# Stepwise changes to a minibinder for ketosteroid isomerase

The target was ketosteroid isomerase from Acrocarpospora.

Target sequence: MVEDRARGRQALARFYAEEEAYLARAGTDPAAQARLLACFAEDVVIQEAPSLPYGGDWHGHAGVLALMNRLSEVYERATFGDRTVFADGDDVFVLLRSTVRFRASGRELRNIVLQHITFRDGLIASMSPFHWDTHAVVASAGDRAKGTSQDAGGAGDL

Starting binder sequence: SMSIVALALEIEGIAQAAYKEALAKNKDLSLSDFELEVDIVRQPDGTLNVSASAIANDDDDKQSKFDKAAFDAAFNALMEKFIKDNPDLKIEVS

Here is the predicted structure of the unmutated complex.
């Protein structure tokens, strides 16, 4: 529905702002967590590329928090920049340009991510980011071993 | 024919040109103060509804100083020319 899609797009814009702020702060408070979670359906699934330090499937609000905490362990800062949104029905694709700084290595990387996003009831129901250069992320993170994802949402992690 | 990727890049370029034009008259603002968002929404009849906006990086003062009317006018004019030059594309600007 058109109204649901407009609310979904607003939820996405809020999520980008909340994610950027979440990574900039050490630790989190319950109000910040509540604002972040308010962008997502309760049964949301976020799929991260398996080779990333935070690879795997992250389920539900507990999964979103676990992923955001894992992201804050990897990244010291993310600055989200220009974006192009293509929407066709309930499917939204976002070409997102960002600059990230890695906590362990201190490196900065200009990143290009294509995200496939779906909405339900005005909230983010699924999100699958695809990195242009996943190797650059892995190499810049300074982790010799593939990162360990935490599946706080259940046993369905692939 | 033009691929969806080529189309998105053309429209992004138009948005960037309109953005630069809107900023040219205000020395207090710079290109780095704003993030461009281009929206391309396919309608049920296949028409692409296109819009663009410039959003201040969490700075209400800079957002209020941005000449949105100048940006919209420049974007609409450049898009009108683009649509005229590409008559097979079904594009509406909003």
């Amino acid at each position: 529905m058109v109204e649901d899609r407009a609310r979904g797009r607003q939820a996405l814009a809020r999520f980008y702002a909340e994610e950027e702020a979440y990574l900039a702060r050490a630790g989190t408070d319950p109000a910040a967590q509540a604002r972040l979670l308010a962008c997502f359906a309760e049964d949301v699934v976020i799929q991260e590329a398996p080779s990333l330090p935070y690879g795997g499937d992250w389920h539900g609000h507990a999964g979103v928090l676990a992923l955001m905490n894992r992201l804050s362990e990897v990244y010291e800062r993310a600055t989200f920049g220009d974006r192009t949104v293509f929407a066709d029905g309930d499917d939204v694709f976002v070409l997102l340009r960002s600059t990230v700084r890695f906590r362990a290595s201190g490196r900065e990387l200009r990143n290009i991510v294509l995200q496939h996003i779906t909405f339900r009831d005005g909230l983010i129901a699924s999100m699958s980011p695809f990195h242009w250069d996943t190797h650059a992320v892995v190499a810049s993170a300074g982790d010799r071993a593939k990162g360990t994802s935490q599946d706080a949402g259940g046993a369905g992690d692939l | 024919s033009m691929s969806i990727v080529a189309l998105a890049l053309e429209i992004e370029g138009i948005a960037q040109a309109a953005y630069k034009e809107a900023l040219a008259k205000n020395k207090d603002l710079s290109l780095s103060d704003f993030e461009l968002e281009v929206d391309i929404v396919r309608q049920p009849d296949g028409t692409l509804n296109v819009s663009a906006s410039a959003i201040a990086n969490d700075d209400d003062d800079k957002q209020s100083k941005f000449d949105k009317a100048a940006f919209d006018a420049a974007f609409n004019a450049l898009m009108e020319k683009f649509i005229k030059d590409n008559p097979d594309l079904k594009i509406e600007v909003s």

All structures and binding outcomes here were computed, and none was checked by experiment.

## Step 1: V38Y + R42Y

On a quick pass, V38Y + R42Y seemed to hurt predicted binding badly. Both positions lay in the binder's first strand, which paired with a target strand. V38 had formed backbone hydrogen bonds with target R83 and V85 while resting against T84. R42 had bonded to the backbone of target A87 and formed a salt bridge with D88.

The variant could not be placed reliably, leaving no new contacts to read. A tyrosine may have been too large for the space at 38, but neither change was tested alone. The starting sequence remained the working design.

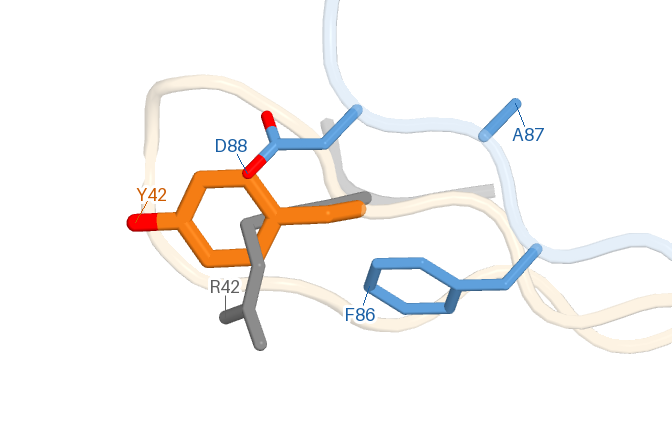
R42Y laid onto the earlier pose near target F86, A87 and D88, with the old side chain gray, the new one orange and target residues blue. In every panel, a dashed line is a polar contact in that particular model; the discussion ignores those that don't recur across predictions.

## Step 2: E37L + D39S

E37L + D39S, when placed in the working design, left predicted binding about where it was. Both of these strand acids had formed salt bridges with target R9. L37 kept the glutamate's contact with target R83, while S39 only grazed V85. The bridges to R9 therefore looked dispensable, although a gain from leucine could have masked their loss. Neither change was kept.

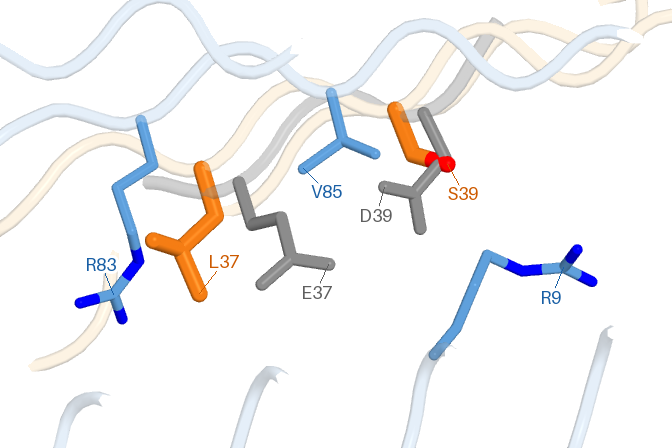
E37L + D39S with target R9, R83 and V85.

## Step 3: E35Q + R42A

With E35Q + R42A, the binder was expected to bind much as before. Q35 still lay against target G81 but lacked the glutamate's salt bridge with R83. A42 lost the bridge to target D88 while retaining contact with it and the backbone bond to A87. The backbone pairing may have mattered more than either charge pair. The working design was unchanged.

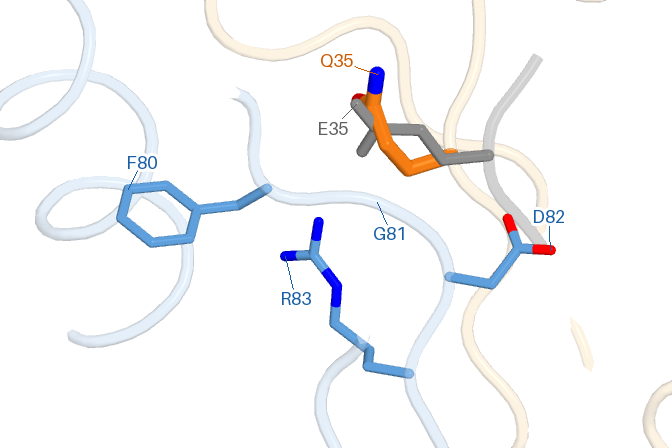
E35Q with target F80, G81, D82 and R83.

## Step 4: I4L + D39K

A first look at I4L + D39K showed a steep drop in predicted binding. I4, in the binder's first helix, had leaned on target F86, and D39 had paired with target R9. No dependable complex emerged. Since serine had been tolerated at 39, repulsion between the new lysine and R9 was a likelier cause than the lost bridge, though leucine's different shape may also have counted. The pair was discarded.

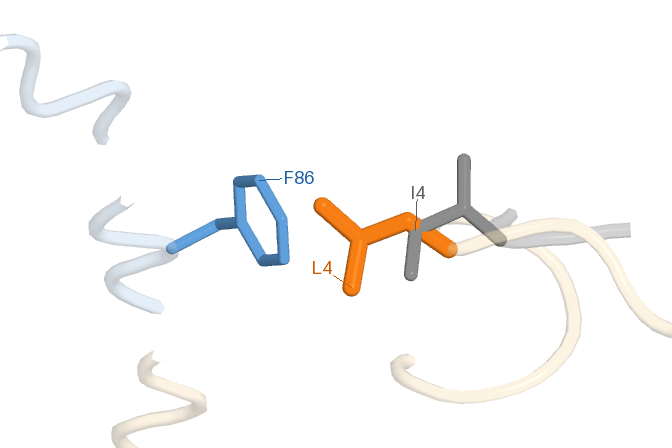
I4L laid onto the earlier pose beside target F86.

## Step 5: I40L + V41L

Placing I40L + V41L in the working design shifted predicted binding unfavorably. L40 retained the backbone bonds to target V85 and A87 and the contact with F86, and L41 touched A87 as valine had. The contacts did not explain the decline. One possibility was that isoleucine and valine, which branch close to the backbone, supported the strand better than leucine. Both original residues stayed.

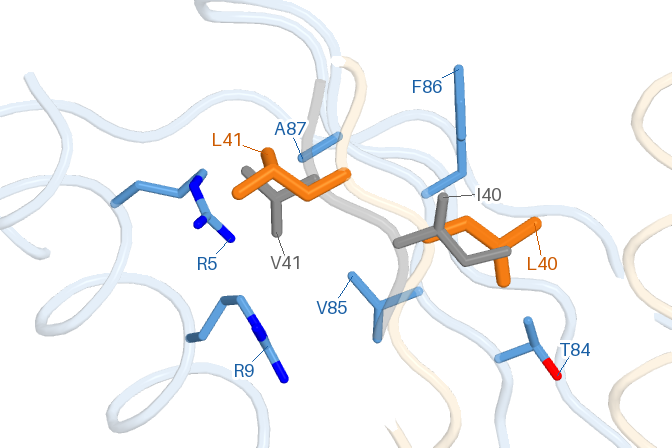
I40L + V41L with target R5, R9 and T84 through A87.

## Step 6: I40W + V41I

I40W + V41I made the binder bind far worse in the prediction. I40 had combined strand pairing with a hydrophobic contact to target F86, and V41 had rested on A87. The variant's position on the target was too uncertain to interpret. Isoleucine added little bulk at 41, so crowding by tryptophan at 40 was the more plausible, though unproven, cause. Neither was carried forward.

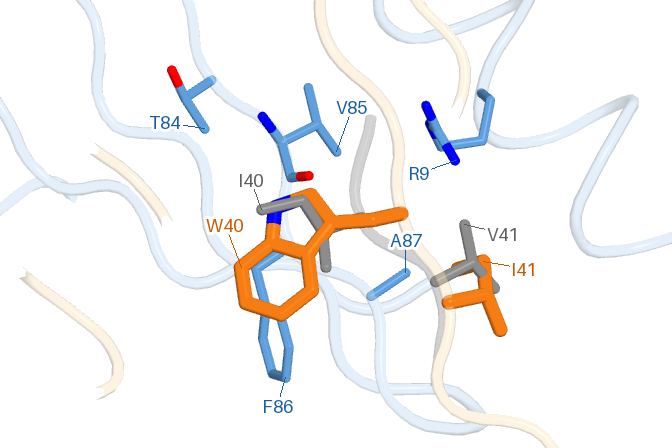
I40W + V41I laid onto the earlier pose near target R9 and T84 through A87.

## Step 7: E12Y + R42E

At a glance, E12Y + R42E appeared to damage predicted binding severely. The changes removed the salt bridges from helix residue E12 to target R97 and from R42 to target D88, and no trustworthy pose resulted. Alanine had been tolerated at 42, which pointed toward repulsion between E42 and D88, a poor fit for Y12, or both. The working design stood.

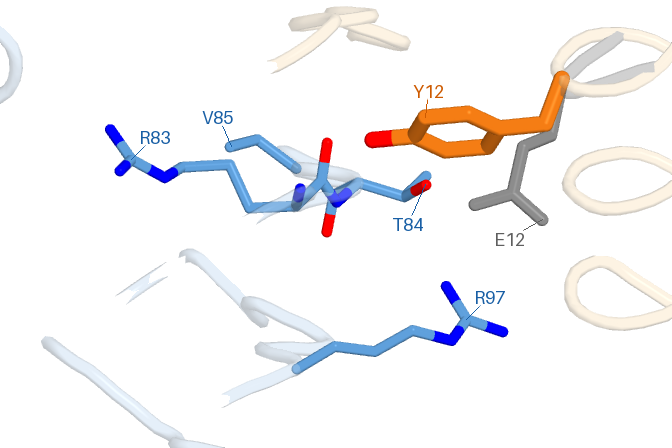
E12Y laid onto the earlier pose near target R83, T84, V85 and R97.

## Step 8: D39E + V41A

Introduced into the working design, D39E + V41A left modelled binding roughly level. The longer E39 kept the bridge to target R9, added one to R5, and lay against R9 and V85. A41 only brushed target R5 and A87, giving up valine's firmer contact. Elsewhere, binder D58 came near the like-charged target E18. Gains and losses may have cancelled, and the changes were not retained.

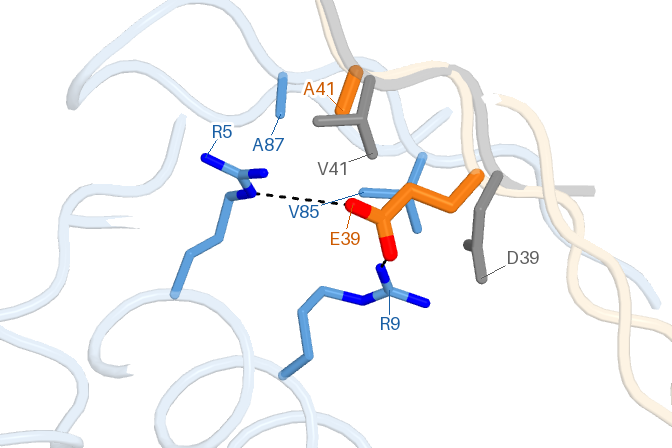
D39E + V41A with target R5, R9, V85 and A87.

## Step 9: E37V + R42K

E37V + R42K made the binder bind better, as modelled. V37 gave up the salt bridge with target R9 but still rested against R83. K42 preserved arginine's backbone bond to target A87 and its bridge to D88, and binder E35 gained contact with target F80.

These small differences did not clearly account for the gain. Valine's preference for strands may have steadied the binding edge, but its effect was not separated from lysine's. This variant became the working design.

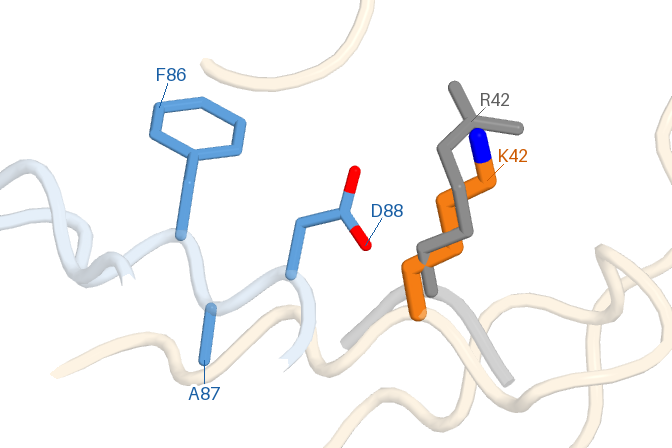
R42K with target F86, A87 and D88.

## Step 10: L9E + Q16R

A quick check of L9E + Q16R suggested a benefit to predicted binding. Both changes lay in the first helix. Binder position 9 only skimmed target R97 before and after, whereas R16 replaced glutamine's hydrogen bond to target D82 with a salt bridge. Binder E12 also gained a hydrogen bond to the backbone of target T84, and the bridge from D39 to target R9 reappeared.

The new charge pair at D82 was the most direct explanation, although E9 may have contributed. Both changes entered the working design.

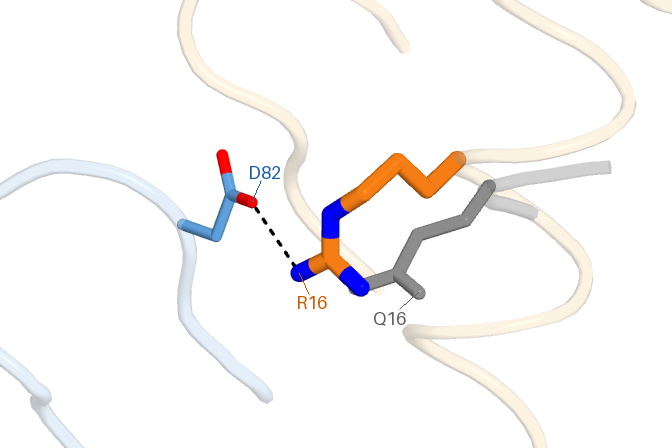
Q16R with target D82.

## Step 11: I4V + E35A

Adding I4V + E35A to the working design barely moved predicted binding. The smaller V4 still reached target F86. A35 stayed against target G81, shedding both the salt bridge with R83 and an unfavorable approach to E20, which may have offset each other. Binder N57 also lost contact with target A17. The pair was not adopted.

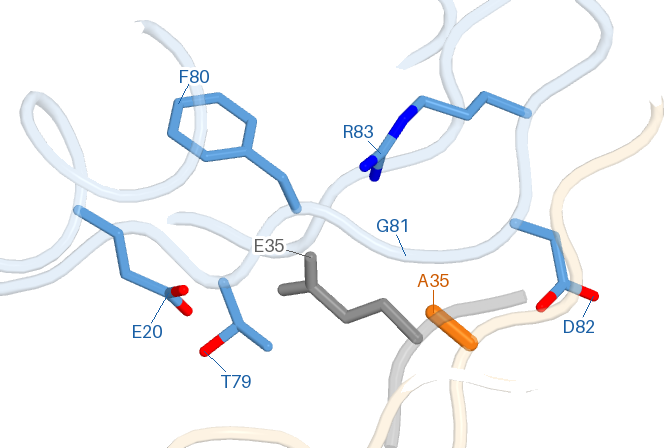
E35A with target E20 and T79 through R83.

## Step 12: I4D + E35M

With I4D + E35M, the binder was predicted to bind much worse. I4 had covered target F86, while E35 had touched G81 and bridged to R83, close to E20. No credible bound arrangement was found. Glutamine and alanine had both been tolerated at 35, so suspicion fell mainly on aspartate, whose charge is poorly suited to an aromatic face. Both changes were dropped.

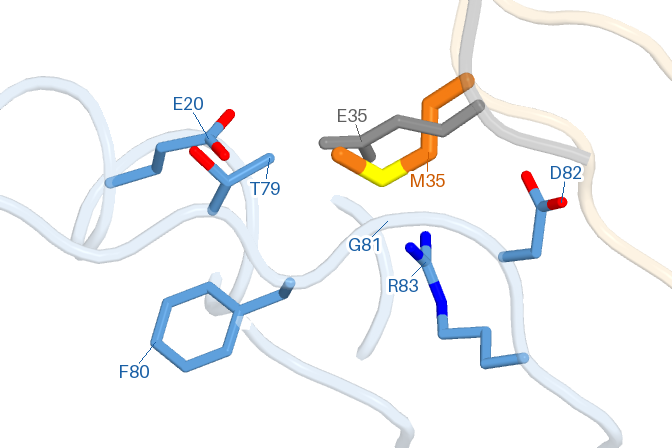
E35M laid onto the earlier pose near target E20 and T79 through R83.

## Step 13: V37G + K42D

On first inspection, V37G + K42D seemed to weaken predicted binding sharply. V37 had lain against target R83, and K42 had paired with D88. The variant had no well-defined pose. Glycine would remove the side-chain contact and could loosen the strand, while aspartate would put a negative charge beside D88. This echoed R42E in step 7, though neither acid was tested alone. The working design kept V37 and K42.

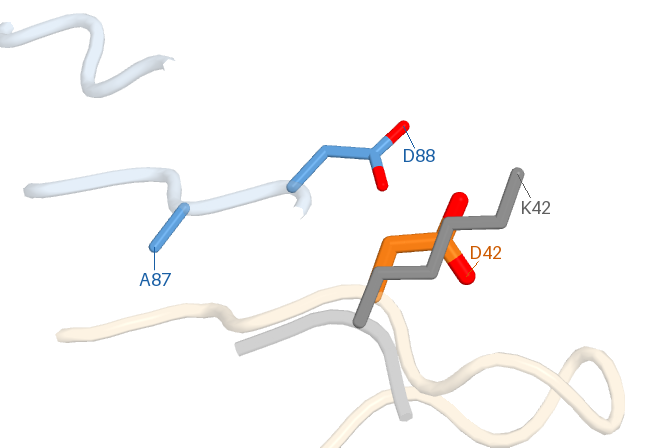
K42D laid onto the earlier pose near target A87 and D88.

## Step 14: I4P + G13S

I4P + G13S, once in the working design, moved predicted binding downward. P4 made only glancing contact with target F86, where isoleucine had sat firmly. Binder position 13, also in the helix, had no consistent target contact as either glycine or serine. Reduced coverage of F86 was a reasonable explanation, although either change could have disturbed the helix. Neither was retained.

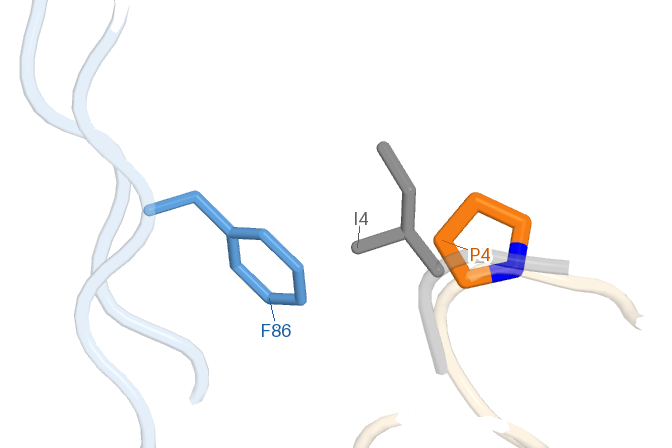
I4P beside target F86.

## Step 15: A8M + E35Y

A8M + E35Y made the binder bind far better in the model. A8 had touched target T84 and F86, and the longer, flexible M8 kept those contacts while reaching V94 and L95. Y35 lay against target G81 and R83, replacing the salt bridge with side-chain packing and removing the negative charge near E20.

Binder E12 settled against target R97 but lost its bond to the T84 backbone. Like charges also approached, with E12 near target D82 and R16 near target R97. Binder D39 lost its bridge to target R9, and I40 its contact with T84. Greater burial of nonpolar surface probably outweighed these costs, though the credit could not be divided between the changes. Both joined the working design.

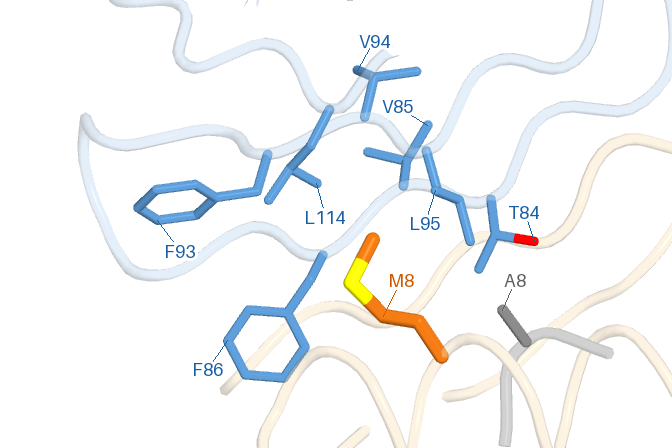
A8M with target T84, V85, F86, F93, V94, L95 and L114.

## Step 16: L36H + V37I

A quick pass on L36H + V37I indicated a large loss of predicted binding. H36 kept leucine's contacts with target D82 and R83 and added a hydrogen bond to D82. I37 touched target G81 as well as R83. However, the binder shifted: V41 met target R9, M8 lost V94, and E12 lost a hydrogen bond to T84 while moving away from D82.

The local gains may have come at the expense of the helix's fit, perhaps because polar histidine suited position 36 poorly. The pair was set aside.

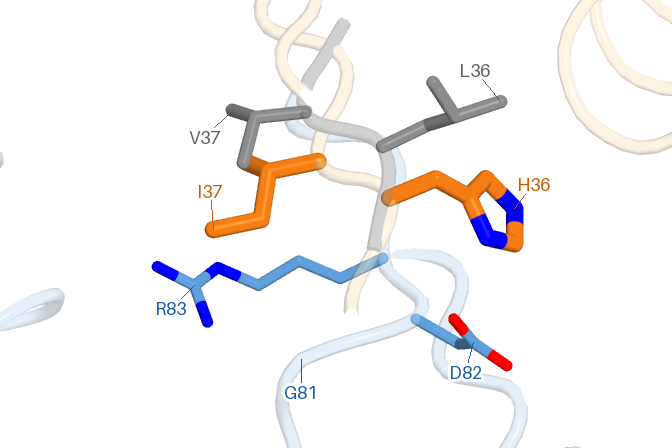
L36H + V37I with target G81, D82 and R83.

## The final design and what the target wants

The best design came from step 15 and carried A8M + L9E + Q16R + E35Y + E37V + R42K. It was predicted to bind far better than the start, with a confidently modelled interface.

Final binder sequence: SMSIVALMEEIEGIARAAYKEALAKNKDLSLSDFYLVVDIVKQPDGTLNVSASAIANDDDDKQSKFDKAAFDAAFNALMEKFIKDNPDLKIEVS

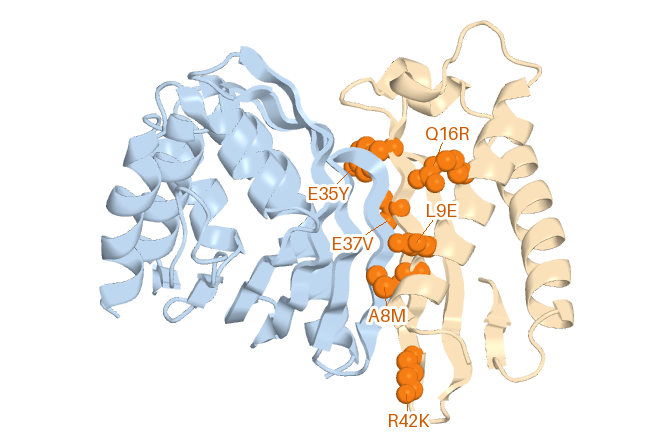
The final complex, with the target pale blue, the binder pale orange and side chains that differ from the start as orange spheres.

The predictions favored a binder strand paired with the target's, through backbone bonds from binder L36, V38, I40 and K42 to target R83, V85 and A87. Valine and isoleucine suited 37, 38, 40 and 41, with leucine at 36. Hydrophobic side chains covered target F86: isoleucine or valine at binder position 4, joined by M8, I40 and L48. The largest predicted gain came from methionine at 8, reaching target V94 and L95, together with tyrosine at 35, against G81 and R83.

The favored charges were binder E12 opposite target R97, R16 opposite D82 and K42 opposite D88, although alanine was tolerated at 42. Salt bridges to target R9 and R83 appeared optional.

The predictions disfavored variants with large aromatics at 12, 38 or 40, leucines at 40 and 41, acids at 4 or 42, lysine at 39, proline at 4, glycine at 37 or histidine at 36. Because every change was tested in a pair, each of these cautions remained an inference.